# Fitting a minibinder to a Microbulbifer fimbrial protein

Let us begin with a phenylalanine. It sat in a loop of our target, a fimbrial protein from Microbulbifer, and offered its aromatic ring to a helical minibinder of 87 residues.

The target sequence: MKIANFIKIFTLLFVALPFNNALAVGELTCTASADISYSPGLRLFSQQTDISFDVDYSGCTSLTGSTITGGSRSGSFTGSRSCLALPPSGSATIEIYWDNGQTSVVDATTQSTDTAGQTVHLLTGPIISGPFAGLTFSEQLVQASLDLLSCLVAPGVESQTGIGVMEIL

The starting binder: MNLKLTKALFKMFMGQLIVYMKPSGKAENKKFQKLVKKVIKADTKKERLKYIKKIAKFMDTDEEKKELFAVFEAVEKLAEKLSKALQ

Predicted structure:
């Protein structure tokens, strides 16, 4: 009952908006929030680490009428990591689970850079199946600088957060 | 620069370096172990860097050497930051 009233109110407000002059630049834009875990924790020197991540998409906005408001992606892998070294570039198949129960598959590449003491991750690539197939996925995540003191003592940095923007163009 | 704090930080750094060097067998090298002690006992950045440069000669690749120097600079900066906070 409350959900149905919310949908009707939202529809009426959307019809009343006079934004006919702007074409949709992106099919979807979301806030991205990442939680990353390391086992063993990150230390001063590079070592093989099991990395797991969970990314939540929220506040999704569409000018093309999509009803998707959120989603998520997650995964794990093993790689060489330290507190100071940038992650290497790479590629991965990503599954995005949308809040409507559908799944998009992305053939993404990843790159990392250090800007002003923060690690920035860029993920880009085509959506190859599911909602938005044929469009381009683009995500930028910013991680805060690590506390180097945590890198000096056991067990090291066991988790890290990030925030950013995801777009489907 | 707080000398006691800085030596504690470098002792932690050297501890992790020892673990890092164990797979190659170089952590058991007596010359390496002597250099580790000299880094911890040094009173100045210049002296610590001198011994870090000698430790770098035990590294097999330029990437490992770059990592060692990057860690050195980061720990020196941390020591300076924390020393100022304690004044």
């Amino acid at each position: 009952m409350k959900i149905a009233n919310f949908i009707k109110i939202f529809t009426l407000l959307f019809v009343a908006l006079p934004f006919n002059n702007a074409l949709a630049v992106g099919e979807l834009t979301c806030t991205a929030s990442a939680d990353i875990s390391y086992s063993p924790g990150l230390r001063l020197f590079s070592q093989q680490t099991d990395i797991s991540f969970d990314v939540d998409y929220s506040g999704c906005t569409s000018l093309t009428g999509s009803t998707i408001t959120g989603g998520s992606r997650s995964g794990s892998f093993t790689g060489s990591r330290s507190c100071l070294a940038l992650p290497p570039s790479g590629s991965a198949t990503i599954e995005i689970y949308w809040d409507n129960g559908q799944t998009s598959v992305v053939d993404a590449t990843t790159q990392s850079t250090d800007t002003a003491g923060q690690t920035v991750h860029l993920l880009t690539g085509p959506i190859i199946s599911g909602p938005f197939a044929g469009l381009t996925f683009s995500e930028q995540l910013v991680q805060a600088s690590l506390d180097l003191l945590s890198c000096l003592v056991a067990p090291g940095v066991e988790s890290q957060t990030g925030i950013g923007v995801m777009e489907i163009l | 620069m707080n000398l006691k704090l800085t030596k504690a930080l470098f002792k932690m750094f050297m501890g992790q370096l020892i673990v890092y060097m164990k797979p190659s067998g170089k952590a058991e090298n007596k010359k390496f172990q002597k250099l580790v002690k000299k880094v911890i006992k040094a009173d100045t950045k210049k002296e610590r860097l001198k011994y870090i440069k000698k430790i770098a000669k035990f590294m097999d690749t330029d990437e490992e050497k770059k990592e060692l120097f990057a860690v050195f600079e980061a720990v020196e900066k941390l020591a300076e930051k924390l020393s100022k906070a304690l004044q």

All structures were predictions, and every gain or loss in binding was a computer model's judgement of them, with nothing measured.

That phenylalanine was the target's F45, in a loop with R43, L44 and S46. The site also took in target L84 on another loop, and a largely hydrophobic stretch from L148 to V153. From the binder's first helix, F13, L17 and Y20 lay against F45, M12 met target L152 and V153, and Q16 made hydrogen bonds. The fourth helix supplied E67, L68, V71, A74 and L78.

A script chose the changes, all in the binder. Each trial was built on and compared with the best design so far, which we will call the reference.

## Trial 1: Q16->W and E67->W

With tryptophan at both positions, the modelled interface deteriorated sharply. Binder Q16 had hydrogen-bonded to target R43 and the backbone of L44, C151 and L152, while binder E67 had bonded to target S46. The variant had no reliable pose. Bulky rings probably could not reproduce those polar links.

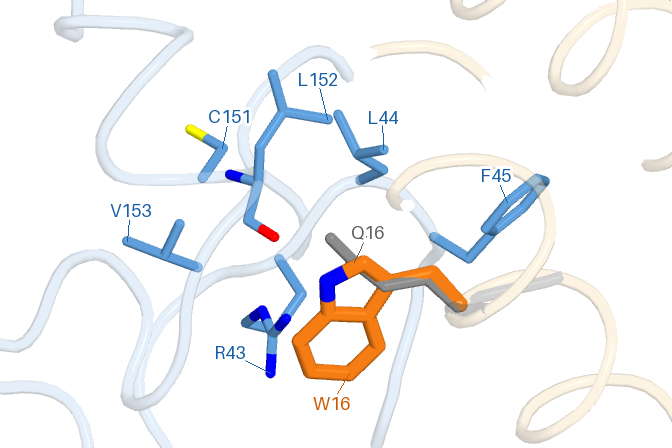
Q16->W, overlaid on the earlier pose near target R43, L44, C151 and L152, with the old side chain gray, the new one orange and target residues blue. Dashes in these pictures mark polar contacts in a single prediction; the discussion ignores those that don't recur across predictions.

## Trial 2: L9->N and L68->S

The modelled interface deteriorated with this pair. Binder L9 had only grazed target L149 and L152, whereas N9 settled against L152, as did binder L78. Meanwhile, S68 hardly reached target F45, where leucine had rested. A small polar group beside that ring may have been costly, but the two effects were not separated.

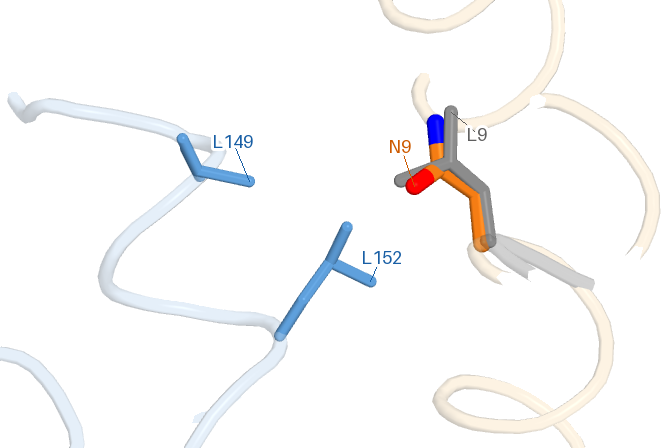
L9->N beside target L149 and L152.

## Trial 3: Q16->Y and E67->R

Tyrosine and arginine brought a steep deterioration in the modelled interface, and no dependable pose emerged. Both can form hydrogen bonds, but geometry matters. Tyrosine holds its hydroxyl at the end of a rigid ring, and arginine donates bonds where glutamate could accept them from target S46.

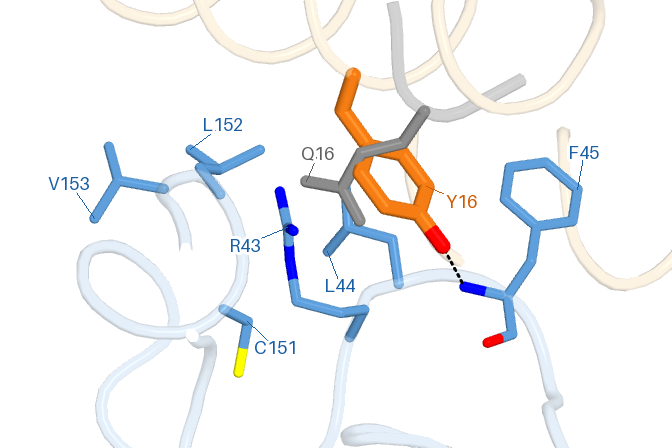
Q16->Y near target R43, L44, C151 and L152.

## Trial 4: Q16->G and L78->Y

Here the modelled interface deteriorated greatly, and the binder could not be placed with confidence. Glycine removed the side chain that had linked target L44 to C151 and L152, and it also tends to weaken helices. What tyrosine did in place of binder L78, which had touched target L148, remained unknown.

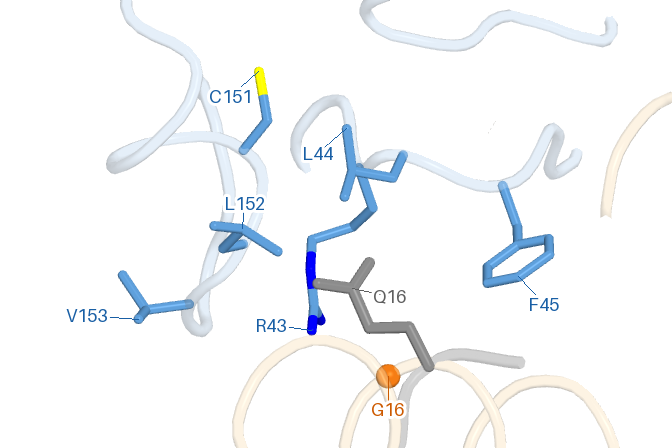
Q16->G near target R43, L44, C151 and L152.

## Trial 5: Q16->N and A74->Y

A shorter amide and a new ring made the modelled interface deteriorate severely. Binder N16 still bonded to target R43 and the backbone of L152, but lost the backbone bonds to L44 and C151. Binder Y74 reached target L44 as well as L84, while binder F13 lost touch with L44. Asparagine may have been too short to span the site, or tyrosine may have crowded it.

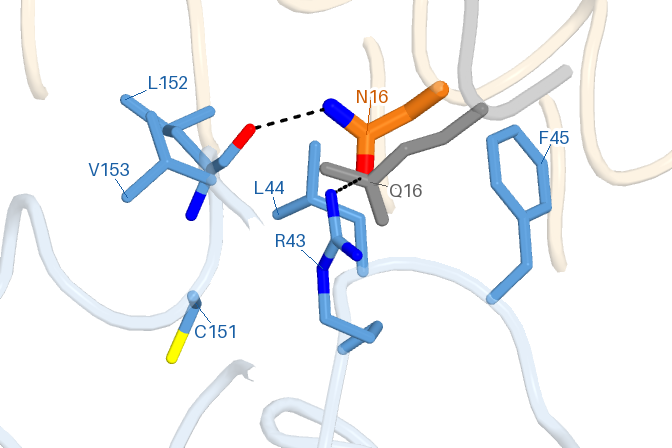
Q16->N among target R43, L44, F45, C151 and L152.

## Trial 6: L9->Q and V71->F

The modelled interface deteriorated heavily, leaving no trustworthy pose. Binder L9 had made only glancing contact, but V71 had nestled among target L44, F45 and L84. Phenylalanine matched their hydrophobic character, so the likelier problem was its size.

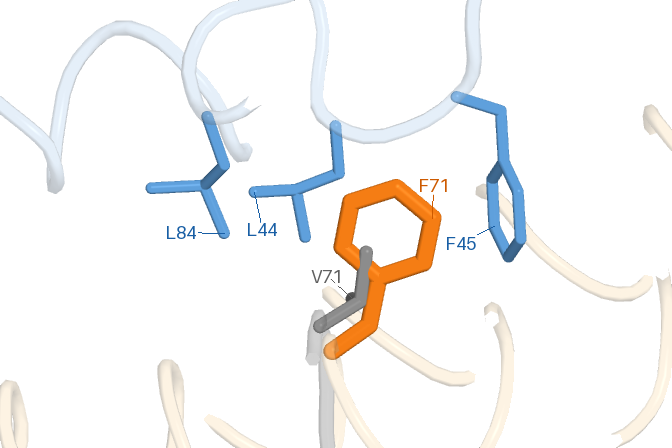
V71->F against target L44, F45 and L84.

## Trial 7: L68->Q and V75->E

These polar replacements caused a large deterioration of the modelled interface, with no settled pose. Binder L68 had leaned on target F45, and V75 had brushed target L148 and L152. Burying a carboxylate among leucines costs it water and offers no partner in return, which may explain part of the loss.

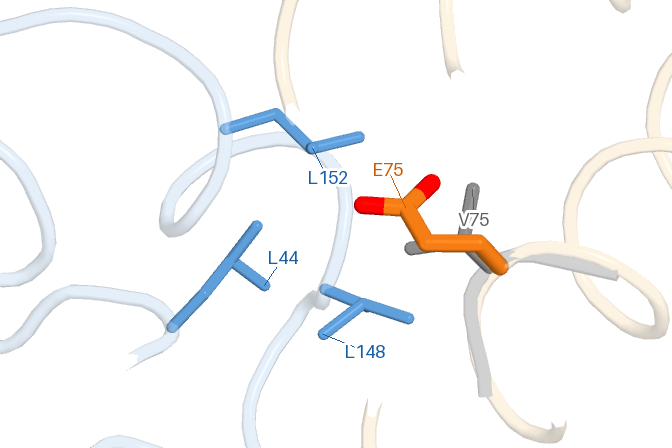
V75->E, overlaid on the earlier pose near target L44, L148 and L152.

## Trial 8: F13->R and L78->I

Under these changes the modelled interface deteriorated drastically, and docking became uncertain. Binder F13 had covered target L44 and F45, an awkward setting for arginine's charge. Isoleucine at 78 was the milder change chemically, though its different branching could have disturbed the contact with target L148.

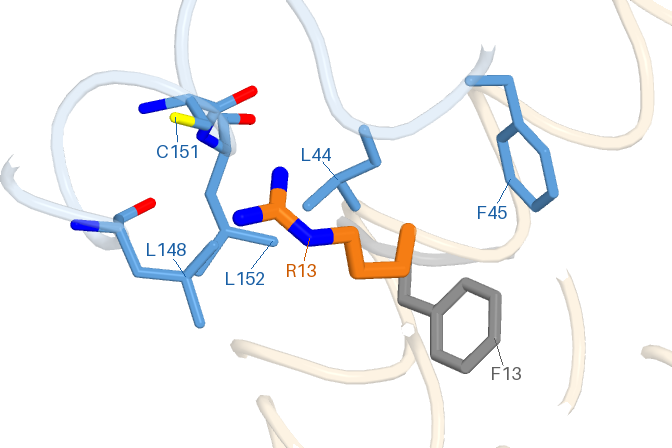
F13->R, overlaid on the earlier pose near target L44, F45 and L152.

## Trial 9: Y20->V and V71->W

The result was a major deterioration in the modelled interface, without a credible pose. Valine removed the ring that binder Y20 had laid against target F45. Tryptophan brought still more bulk than phenylalanine to position 71, again suggesting limited room among target L44, F45 and L84.

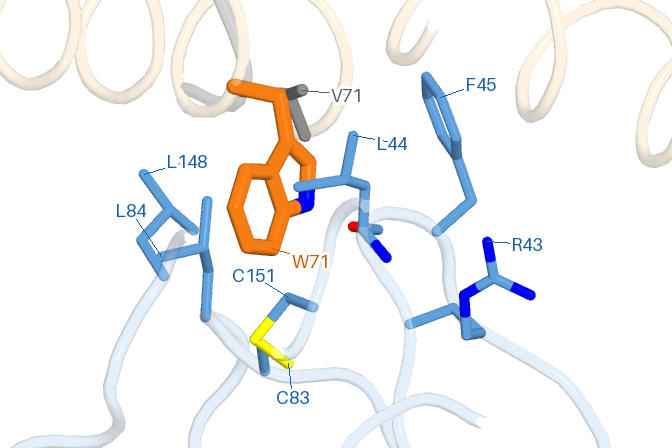
V71->W, overlaid on the earlier pose among target L44, F45 and L84.

## Trial 10: M12->W and E67->R

With this combination the modelled interface deteriorated badly, and the binder's position was unresolved. Its flexible M12 had fitted against target L152 and V153, where a rigid tryptophan might not. Arginine at 67 once more removed the carboxylate facing target S46. Either change could have been responsible.

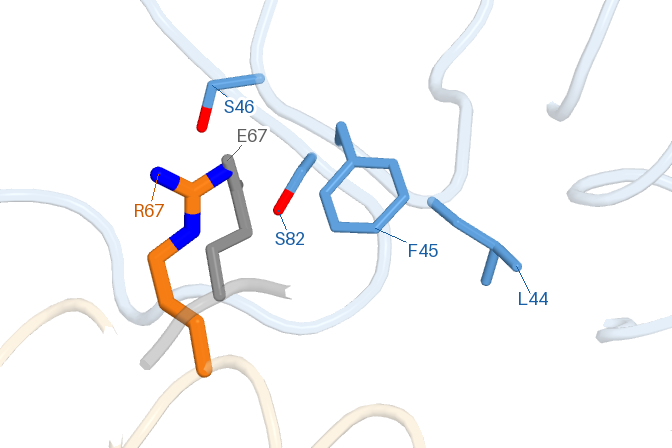
E67->R near target F45 and S46.

## Trial 11: G15->A and A70->R

The modelled interface improved. Binder A70 had scarcely reached target L84, whereas R70 lay against it, presumably using the hydrocarbon part of its long side chain. Binder E67 also drew close against target S46. Position 15 had no consistent target contact before or after, though alanine may have steadied the first helix. Both changes entered the reference.

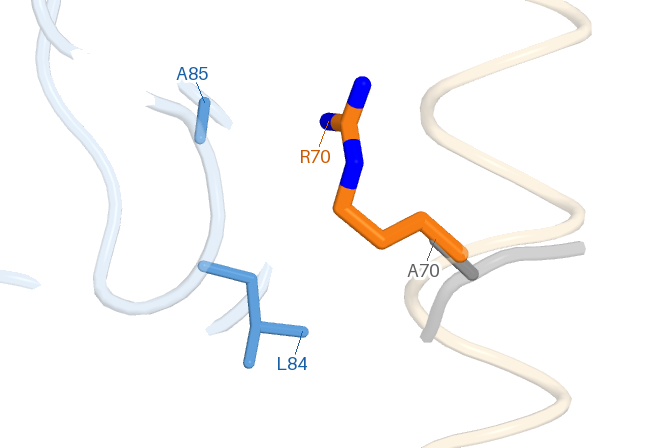
A70->R beside target L84 and A85.

## Trial 12: F13->Y and E67->R

Against the new reference, the modelled interface deteriorated substantially. Binder Y13 kept the contacts with target L44 and F45. R67 still bonded to target S46, but lost the backbone bond and no longer nestled against F45 or S46. Binder L68 and V71 also left F45, and A74 left target L84. The fourth helix seemed to have loosened, although the added hydroxyl at 13 could have contributed.

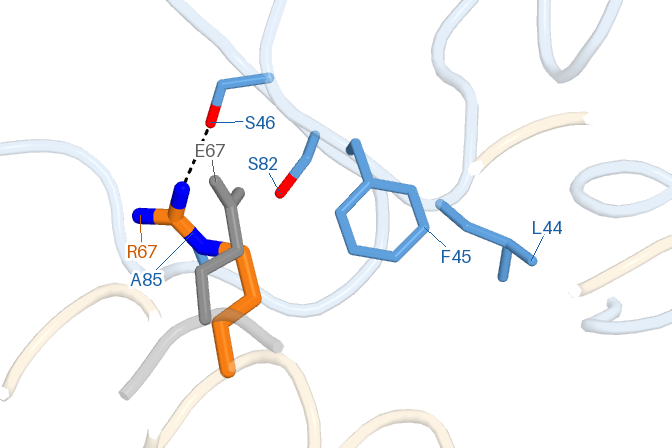
E67->R near target F45, S46 and A85.

## Trial 13: L17->I and Y20->F

Two conservative changes produced a large deterioration in the modelled interface. Both new side chains still touched target F45, as the old ones had, so the contacts did not explain the result. Leucine's shape or tyrosine's hydroxyl may have mattered.

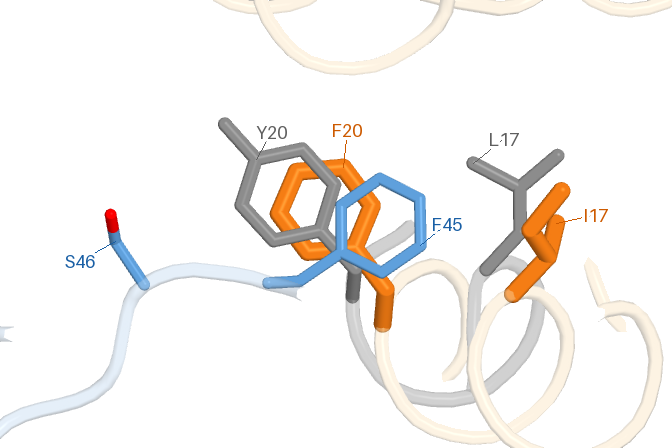
Y20->F and L17->I beside target F45 and S46.

## Trial 14: Q16->I and L17->I

With two isoleucines, the modelled interface deteriorated steeply and no firm pose remained. Isoleucine's side chain could make none of binder Q16's bonds to the backbone of target L44, C151 and L152. Still, L17->I, beside target F45, had also featured in the previous loss and could share the blame.

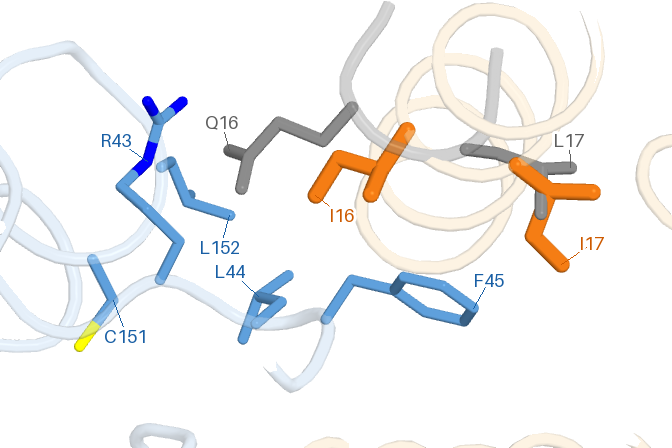
Q16->I and L17->I near target L44, F45, C151 and L152.

## Trial 15: Q16->M and A74->P

Methionine and proline led the modelled interface to deteriorate severely, with no convincing pose. Methionine roughly matched binder Q16 in length but lacked the amide that had engaged the target backbone. Proline may also have bent the fourth helix where A74 had met target L84.

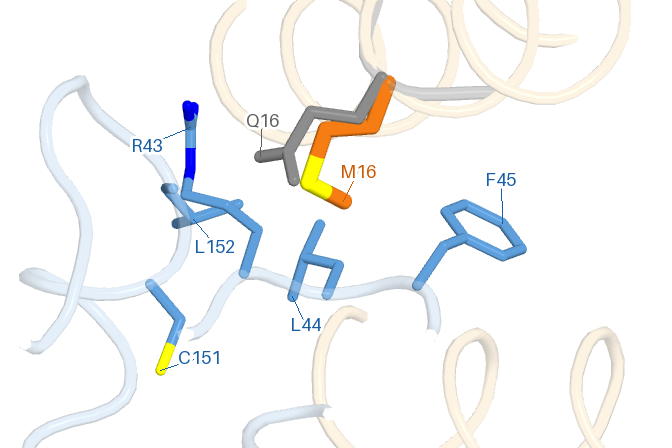
Q16->M, overlaid on the earlier pose near target L44, C151 and L152.

## Trial 16: E64->Q and V71->A

This pair improved the modelled interface. Binder position 64 had no lasting target contact in either form. A71 only skimmed target L44, F45 and L84, where valine had fitted closely, and binder L68 lost its contact with F45. Contacts alone therefore did not account for the gain. Alanine may have eased crowding or favored the helix, or removing the charge at 64 may have helped. Both changes joined the reference.

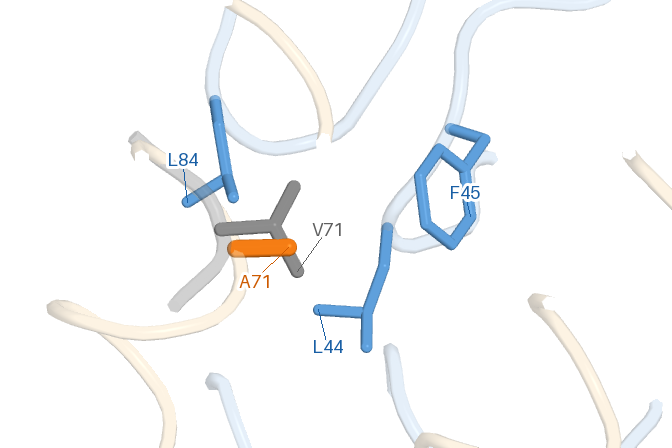
V71->A facing target L44, F45 and L84.

## Trial 17: L9->R and Q16->W

A large deterioration of the modelled interface followed, and the pose was again uncertain. Arginine brought a charge to where binder L9 had brushed target L149 and L152. Tryptophan displaced Q16, which by now touched target F45 as well as bonding to the target backbone. Losing that amide seemed the likelier cause.

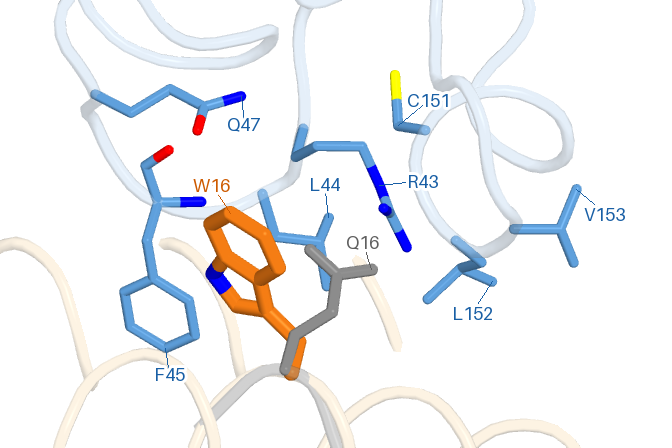
Q16->W, overlaid on the earlier pose near target L44, F45, C151 and L152.

## Trial 18: L9->N and L78->Y

Together, these changes improved the modelled interface, and both were kept. Binder N9 rested on target L152, which leucine had only grazed. Binder L78 had been touching target L148 and L149, and Y78 extended that coverage to L152, plausibly through its broader ring. Each change had appeared in an earlier loss, which suggested that their partners then, L68->S and Q16->G, had done the damage.

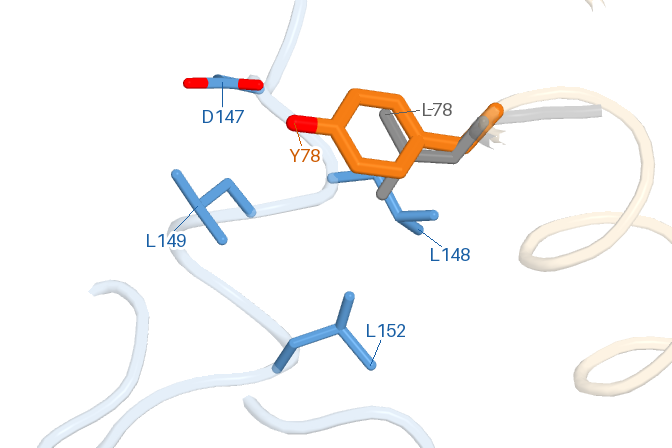
L78->Y against target L148, L149 and L152.

## What this target wants from a binder

The best design came from trial 18 and carried L9->N, G15->A, E64->Q, A70->R, V71->A and L78->Y. Its modelled interface was confidently predicted and greatly improved over the start.

The final sequence: MNLKLTKANFKMFMAQLIVYMKPSGKAENKKFQKLVKKVIKADTKKERLKYIKKIAKFMDTDEQKKELFRAFEAVEKYAEKLSKALQ

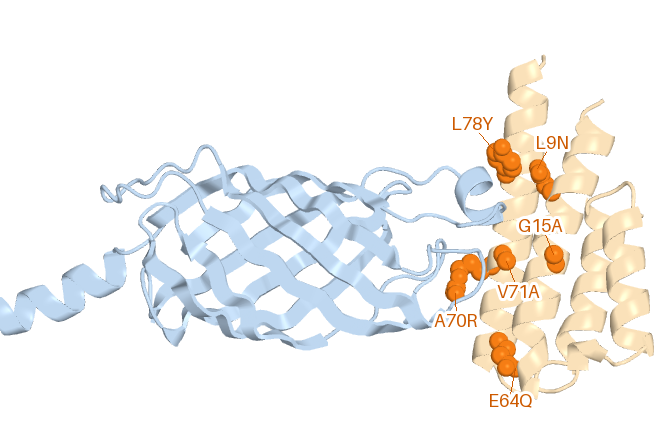
The whole final complex, with the target pale blue, the binder pale orange and side chains that differ from the start as orange spheres.

Because changes always came in pairs, these preferences remained inferences. The predictions favored two polar anchors on the binder: glutamine at 16, reaching the backbone of target L44, C151 and L152, and glutamate at 67, bonding to target S46. Every variant that replaced either fared far worse.

Around target F45, they favored keeping binder F13, L17 and Y20, where even close substitutes accompanied large losses. Over the target's L148 to V153 stretch, they favored binder N9, a flexible M12 and an aromatic Y78. Near target L84 and A85, they favored a long arginine at 70, with small alanines at 71 and 74.

The predictions argued against large rings at binder position 71, proline at 74, polar replacements at 68, and charges at 13 or 75, which faced hydrophobic target residues. Overall, they favored preserving the hydrogen bonds, leaving room beside target F45, and extending contact toward the leucines on either side.